The target is a thioesterase from Chloroflexota: MVLLMERAGVAAVDPLLPEGYLTVGAHLDVRHLAPTPVGFEVVARAELLEVDGRALTFRVTLHDGTELAGEGLHRRAIVSLERFGQRVAEKAKQRE

The starting binder is a nanobody, numbered sequentially along its chain: DVQLVESGGGLVQPGGSLRLSCAASGDVSVIIIAGWYRQAPGKQRELVATIDLDGDADYADSVKGRFTISRDNAKNTVYLQMNSLRPEDTAVYYCNAAILPRRGPAGSYWGQGTLVTVSS

Structure prediction before any mutation:
Amino acid sequence: MVLLMERAGVAAVDPLLPEGYLTVGAHLDVRHLAPTPVGFEVVARAELLEVDGRALTFRVTLHDGTELAGEGLHRRAIVSLERFGQRVAEKAKQRE
Amino acid sequence: DVQLVESGGGLVQPGGSLRLSCAASGDVSVIIIAGWYRQAPGKQRELVATIDLDGDADYADSVKGRFTISRDNAKNTVYLQMNSLRPEDTAVYYCNAAILPRRGPAGSYWGQGTLVTVSS
Repeated sequence: MVLLMERAGVAAVDPLLPEGYLTVGAHLDVRHLAPTPVGFEVVARAELLEVDGRALTFRVTLHDGTELAGEGLHRRAIVSLERFGQRVAEKAKQRE
Repeated sequence: DVQLVESGGGLVQPGGSLRLSCAASGDVSVIIIAGWYRQAPGKQRELVATIDLDGDADYADSVKGRFTISRDNAKNTVYLQMNSLRPEDTAVYYCNAAILPRRGPAGSYWGQGTLVTVSS
């Protein structure tokens, strides 16, 4: 459930971002609404609801082919790989 | 529906300056992140600069210190200030943005481009 919902959040936004940018997961708050028998195929969906700076809030749902099996909120942050790599390199220098 | 329209291109001498604008119109709730790309004749399109909603920017090495990207969220407009222009900056400049419309899913949008020619 959680992994599929996170992947749905990635698919909803990451392809829209410029090269060198992606999102990282920050938070997932979901409720189980119904049990899903073993062997059922499940589909997660994410809808972007709100943008606050780099912070994104998604509504996430999970369907098991018969009903809504889970739902909740998922938060992701937009990250620049260049700026993130610079922060990692700067932090590593502090140990040296 | 959402449209991006670039303006501000033209002919300029080396060392000169231009300011490009990219106006987003239509069903725009938030410009999540925007960028300027350029494509010179016979070359691949390359990313020049990006700006996120907080105003933090990244630049291609070839333009650092010469170009500045900015945004005015109230006008849904993104700017590229180009200083110390060189002949190798000659290209069609394109605006791209990831936009959340007021209704419907987020999408990626492109303008039609504006020509910048730097010629001595």

All the structures and binding effects described here are computed predictions, and none has been measured.

## Variant 1: T50->H

Swapping the binder's T50, in CDR2, for histidine makes the design less likely to bind, by the model. The threonine rests against the target's P18 and Y21 and forms a hydrogen bond with Y21. Histidine still touches both residues but loses the hydrogen bond, and the binder's D52 also loses its salt bridge to target R83. A small hydroxyl side chain probably suits the geometry here better than an imidazole ring. The starting design remains the current lead.

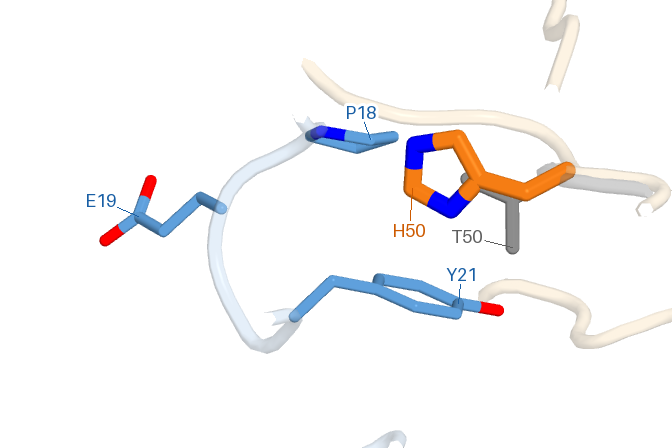
T50->H beside target P18, E19 and Y21, with the old side chain in gray, the new one in orange and target residues in blue. Here and below, any dashes link polar atoms that lie close in one sampled model; the description keeps to bonds found in a majority of the models.

## Variant 2: S108->L

Leucine in place of S108, in the binder's CDR3, leaves predicted binding about where it was. Serine already lies against target L16, and leucine meets that same residue. Pairing two leucines sounds attractive, but the larger side chain finds no new partner, which may be why it brings no clear gain. The swap is not kept.

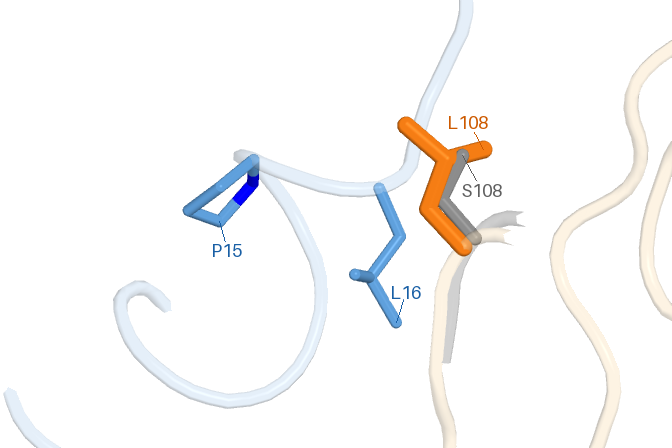
S108->L, shown with target P15 and L16.

## Variant 3: D56->S

This CDR2 swap has a roughly neutral predicted effect. The binder's D56 forms a salt bridge with target R54, whereas serine only grazes target R83. Binder D52 loses its bridge to R83 as well. On the other hand, binder L53 gains contact with target V51, and binder D58 no longer sits close to the like-charged target E82. These changes may offset one another, and the current lead stays as it is.

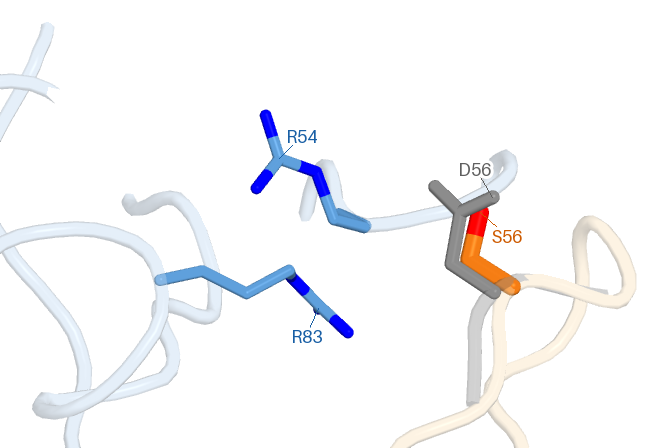
D56->S near the target's R54 and R83.

## Variant 4: Y59->F

With phenylalanine replacing the binder's Y59 in CDR2, the design is about as likely to bind as before, by the model. Tyrosine makes no consistent contact with the target, and phenylalanine merely brushes target E82. The swap removes only a hydroxyl group, which appears to have no job at the interface. Y59 is retained.

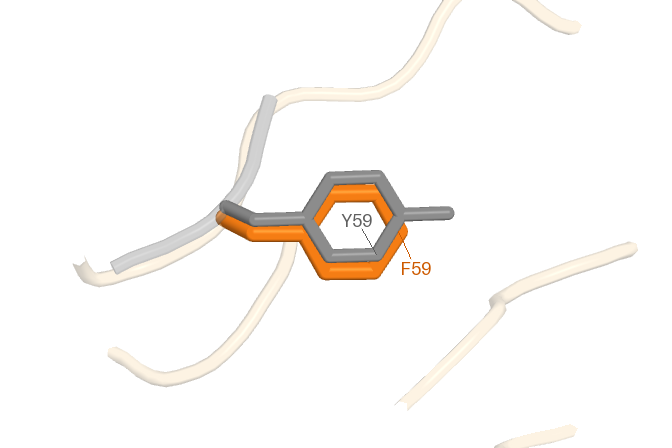
Y59->F, with no target residue near enough to be drawn.

## Variant 5: L100->I

Changing the binder's L100, in CDR3, to isoleucine is predicted to weaken binding greatly. Leucine packs against target L48, but the variant cannot be placed on the target with confidence, so there are no new contacts to read. The two side chains are isomers and similarly hydrophobic, which points to shape. Isoleucine branches right next to the backbone, and that may disturb the loop or its fit against L48. The swap is discarded.

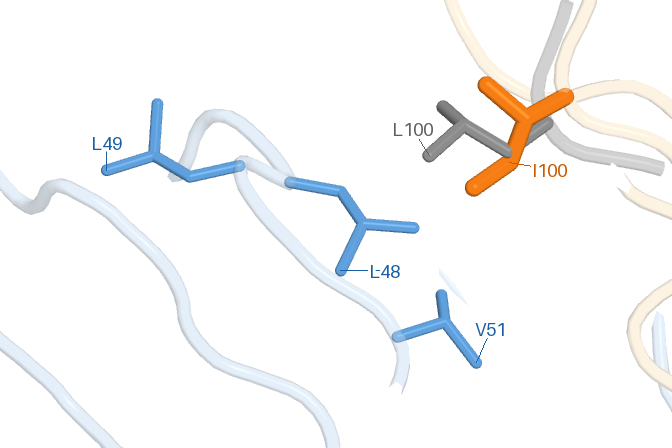
L100->I, shown with target L48, L49 and V51.

## Variant 6: D58->Y

The modelled interface neither improves nor deteriorates appreciably when the binder's D58, in CDR2, becomes tyrosine. The aspartate hydrogen-bonds to target Y21 and S80 and forms a salt bridge with R83, although it also sits near the negative charge of E82. Tyrosine only skims Y21 and E82.

Elsewhere, binder D52 loses its bridge to R83, while binder Y37 gains a hydrogen bond to the backbone of target E19. That bond and relief from charge repulsion may compensate for the losses. The current lead keeps D58.

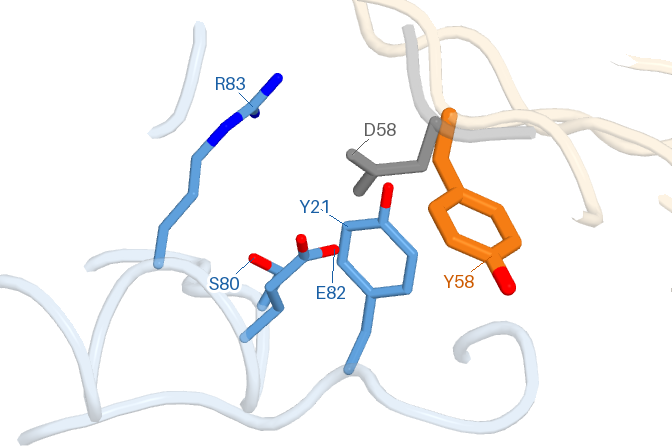
D58->Y among target Y21, S80, E82 and R83.

## Variant 7: L100->R

With arginine at CDR3 position 100, the nanobody is expected to be a much weaker binder. No reliable arrangement of the complex emerges, so any explanation is an inference. Leucine offers target L48 a compact nonpolar surface, and a flexible, charged side chain is probably a poor substitute, since shielding a charge from water is costly. Leucine stays.

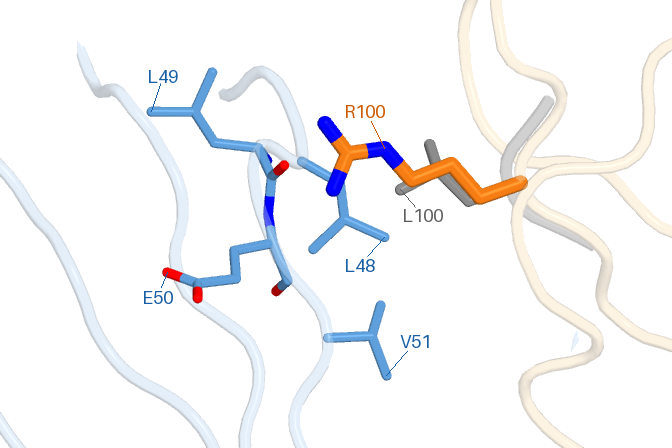
L100->R laid onto the earlier design's pose, with target L48, L49, E50 and V51.

## Variant 8: A98->L

Enlarging the binder's A98, in CDR3, to leucine makes little difference to predicted binding. Both side chains sit against target L16, and the extra carbons bring no additional target residue into steady contact. The position seems to have room for more than a methyl group without needing it. The swap is not carried forward.

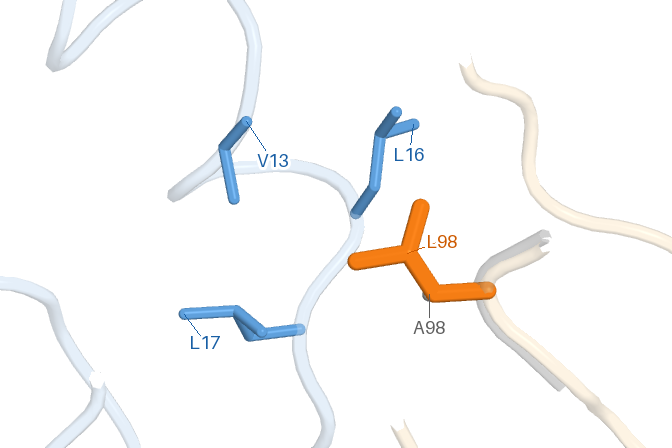
A98->L next to target V13, L16 and L17.

## Variant 9: S108->F

The predicted effect of phenylalanine at CDR3 position 108 is strongly negative. Where the serine lies against target L16, this variant yields no dependable bound structure. Leucine is tolerated here, so neither the loss of the hydroxyl nor hydrophobicity alone is a good explanation. More plausibly, the large, rigid ring does not fit. The starting design is still the current lead.

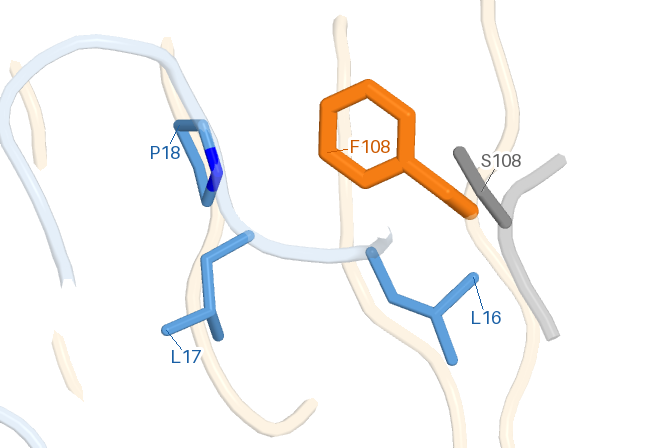
S108->F, shown with target L16, L17 and P18.

## Variant 10: L100->G

Reducing the binder's L100 to glycine leaves the design far less likely to bind, by the model. The placement of the nanobody becomes too uncertain for its contacts to be trusted. Glycine removes the side chain that meets target L48 and gives the CDR3 backbone more freedom, and either change could be responsible. The swap is dropped.

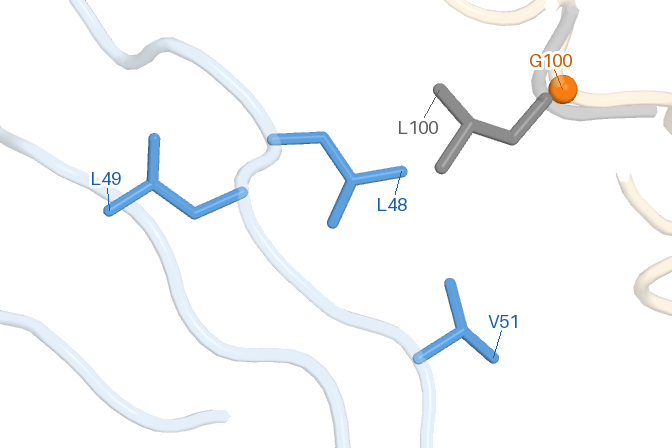
L100->G beside target L48, L49 and V51.

## Variant 11: A106->P

Proline in place of the binder's A106, in CDR3, is predicted to strengthen binding. Alanine only just reaches target L16 and L48, whereas the proline ring settles against both. Its compact nonpolar surface seems well matched to these leucines. Proline also restricts the backbone, which may help hold the loop in a suitable shape, though contacts alone cannot show that. This variant becomes the current lead.

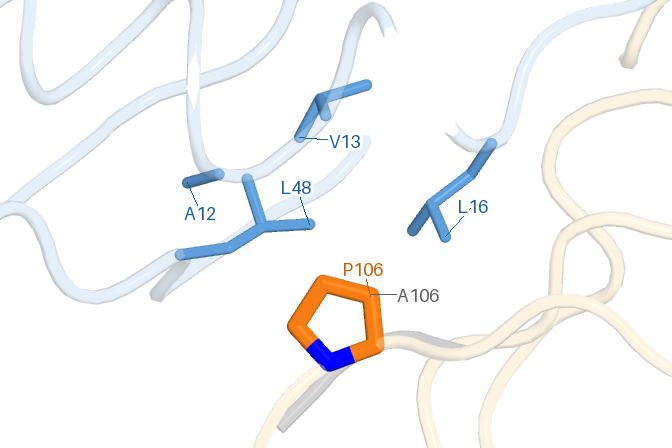
A106->P with target A12, V13, L16 and L48.

## Variant 12: L100->Y

When tyrosine replaces L100 in the current lead, which now carries P106, the modelled interface deteriorates sharply. Tyrosine keeps the packing against target L48 and adds a hydrogen bond to its backbone. Binder Y37 also gains a hydrogen bond to the backbone of target E19, and binder D56 a salt bridge to target R83.

The losses fall in CDR2: the salt bridges from D52 to target R83 and from D54 to target R54, and the hydrogen bond from D58 to target S80. Accommodating the tyrosine may shift the nanobody, but this mix of gains and losses does not clearly explain so large a drop. L100 is kept.

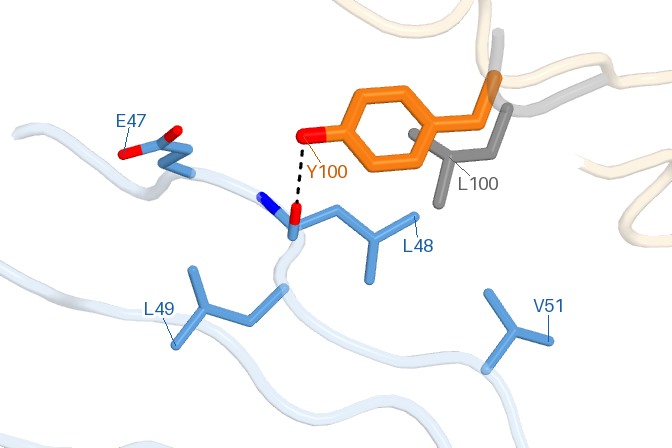
L100->Y alongside target E47, L48, L49 and V51.

## Variant 13: D58->W

Tryptophan at CDR2 position 58 is expected to give a binder of about the same strength as the current lead. Aspartate's hydrogen bonds to target Y21 and S80 disappear, along with its packing and salt bridge at R83, and binder D52 again loses its bridge to R83. In exchange, tryptophan donates a hydrogen bond to target E82. Turning a repulsive neighbour into a partner may balance the losses. The swap is not adopted.

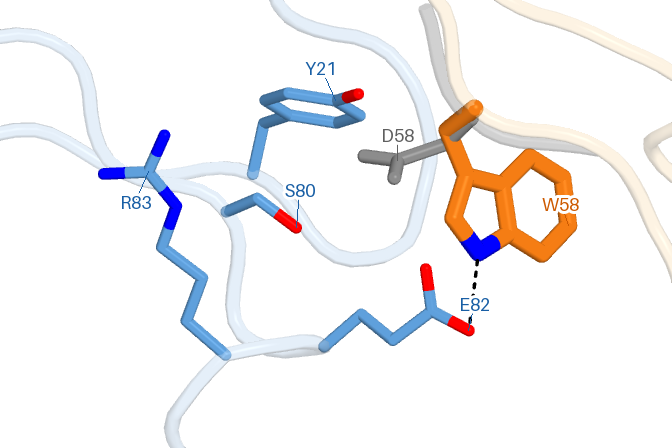
D58->W, shown with target Y21, S80, E82 and R83.

## Variant 14: L53->G

The modelled interface improves when the binder's L53, in CDR2, becomes glycine. In the current lead, this leucine rests on target V51 and G53, while the new glycine makes only slight contact with target G53. The gains come from its neighbours, as binder D52 and D54 both now pack against target R54.

Less bulk, or a more flexible backbone, probably lets the acidic loop fit more closely around that arginine. A side chain can thus touch the target and still be worth removing. This variant, carrying L53->G/A106->P, becomes the current lead.

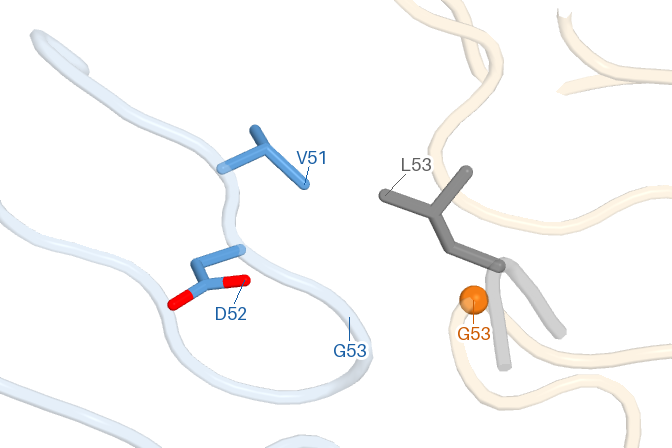
The binder's L53->G near the target's V51, D52 and G53.

## Variant 15: P106->L

Replacing the binder's P106 with leucine has a large negative predicted effect. Leucine keeps contact with target L16 and L48 and even reaches V13, but binder A98 loses its packing against L16. The longer side chain may push part of CDR3 away, and proline's restraint on the backbone is gone too. Since proline is favored over both alanine and leucine, its compact ring seems to matter more than hydrophobic reach. P106 stays.

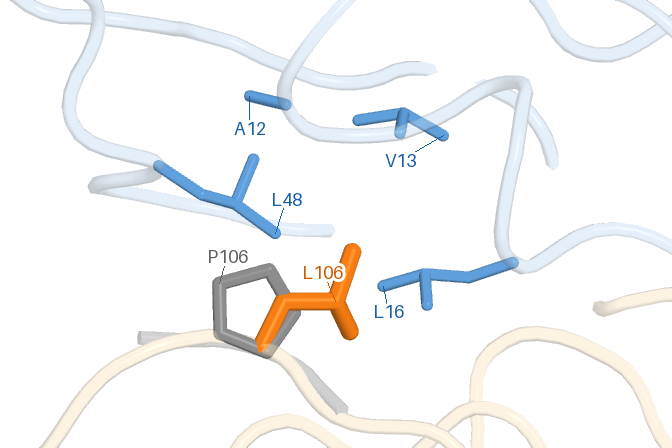
P106->L among target A12, V13, L16 and L48.

## Variant 16: S108->N

Predicted binding is essentially unchanged with asparagine at CDR3 position 108. Like serine, it lies against target L16, and it adds a hydrogen bond to that residue's backbone. Such a bond may earn little because both partners must give up bonds to water to make it. The current lead retains serine.

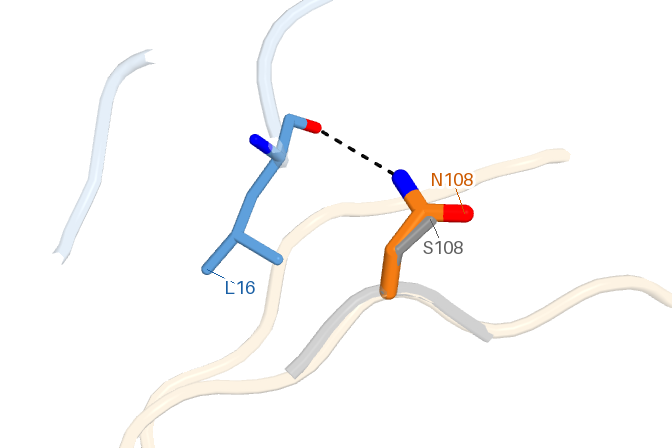
S108->N beside target L16.

## Variant 17: G107->L

Swapping the binder's G107 for leucine leaves the design about equally likely to bind, by the model. Both residues make only glancing contact with target L16. Although its CDR3 neighbours P106 and S108 pack against the target, a side chain here probably points mostly away from it. The swap is not kept.

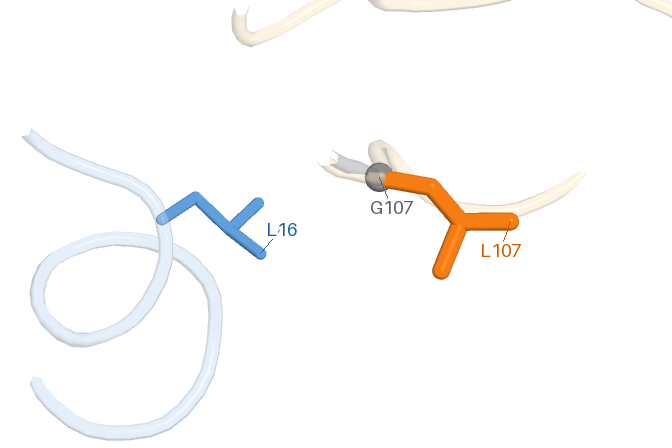
G107->L, shown with target L16.

## Variant 18: L100->W

Tryptophan at CDR3 position 100 has no appreciable predicted effect. It preserves leucine's contact with target L48 and extends across L49, E50 and V51. Size alone therefore cannot explain the other results at this position. The broad indole ring may recover enough packing to pay for its bulk, although the contacts do not settle why it fares so differently from tyrosine. The current lead keeps L100.

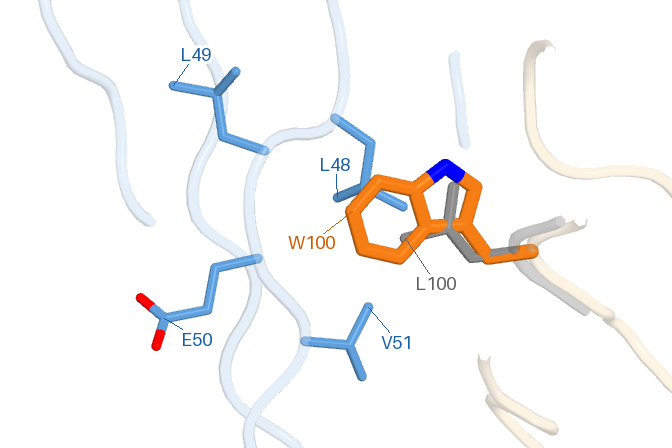
L100->W with target L48, L49, E50 and V51.

## The resulting design

The best design overall is variant 14, which carries L53->G/A106->P and is expected to be a much stronger binder than the starting nanobody. Its interface is modelled with confidence.

Its sequence is: DVQLVESGGGLVQPGGSLRLSCAASGDVSVIIIAGWYRQAPGKQRELVATIDGDGDADYADSVKGRFTISRDNAKNTVYLQMNSLRPEDTAVYYCNAAILPRRGPPGSYWGQGTLVTVSS

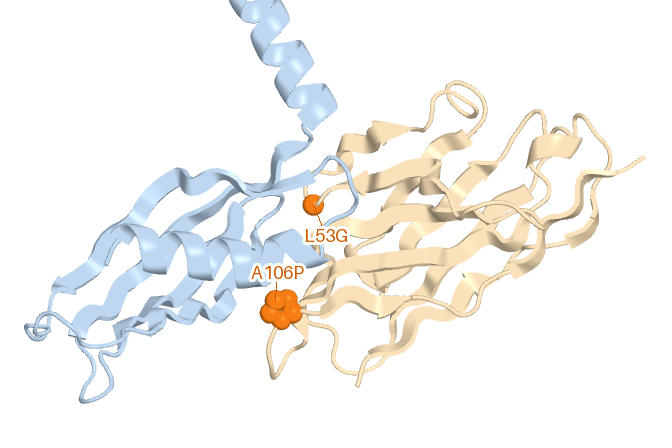
The whole final complex, with the target in pale blue, the binder in pale orange and the changes L53->G/A106->P marked as orange spheres.

## What this target wants from a binder

The predictions favor well-fitted nonpolar side chains against target L16 and L48. In the binder's CDR3, A98 and S108 meet L16, L100 meets L48, and a proline at 106 spans both. Position 100 is best served by leucine or tryptophan, while 98 accepts alanine or leucine and 108 accepts serine, leucine or asparagine. In CDR1, V30 and I32 cover target V51, and I33 lies against target P18 and Y21, though no variant tests these positions.

Around target R54 and R83, the predictions favor an acidic CDR2 with glycine at binder position 53. Binder D52, D54 and D56 form salt bridges with R54, and D52, D56 and D58 with R83, while the framework's K64 pairs with target E82. Not every charge is essential, since D56 and D58 can each be replaced with little predicted change. At binder position 50, threonine is preferred, probably because it both packs against and hydrogen-bonds to target Y21.

The swaps to avoid, by the model, are histidine at binder position 50, leucine at 106, phenylalanine at 108, and isoleucine, arginine, glycine or tyrosine at 100. Extra bulk or an extra hydrogen bond is not enough by itself. The predictions favor a close local fit that preserves the contacts of neighbouring residues.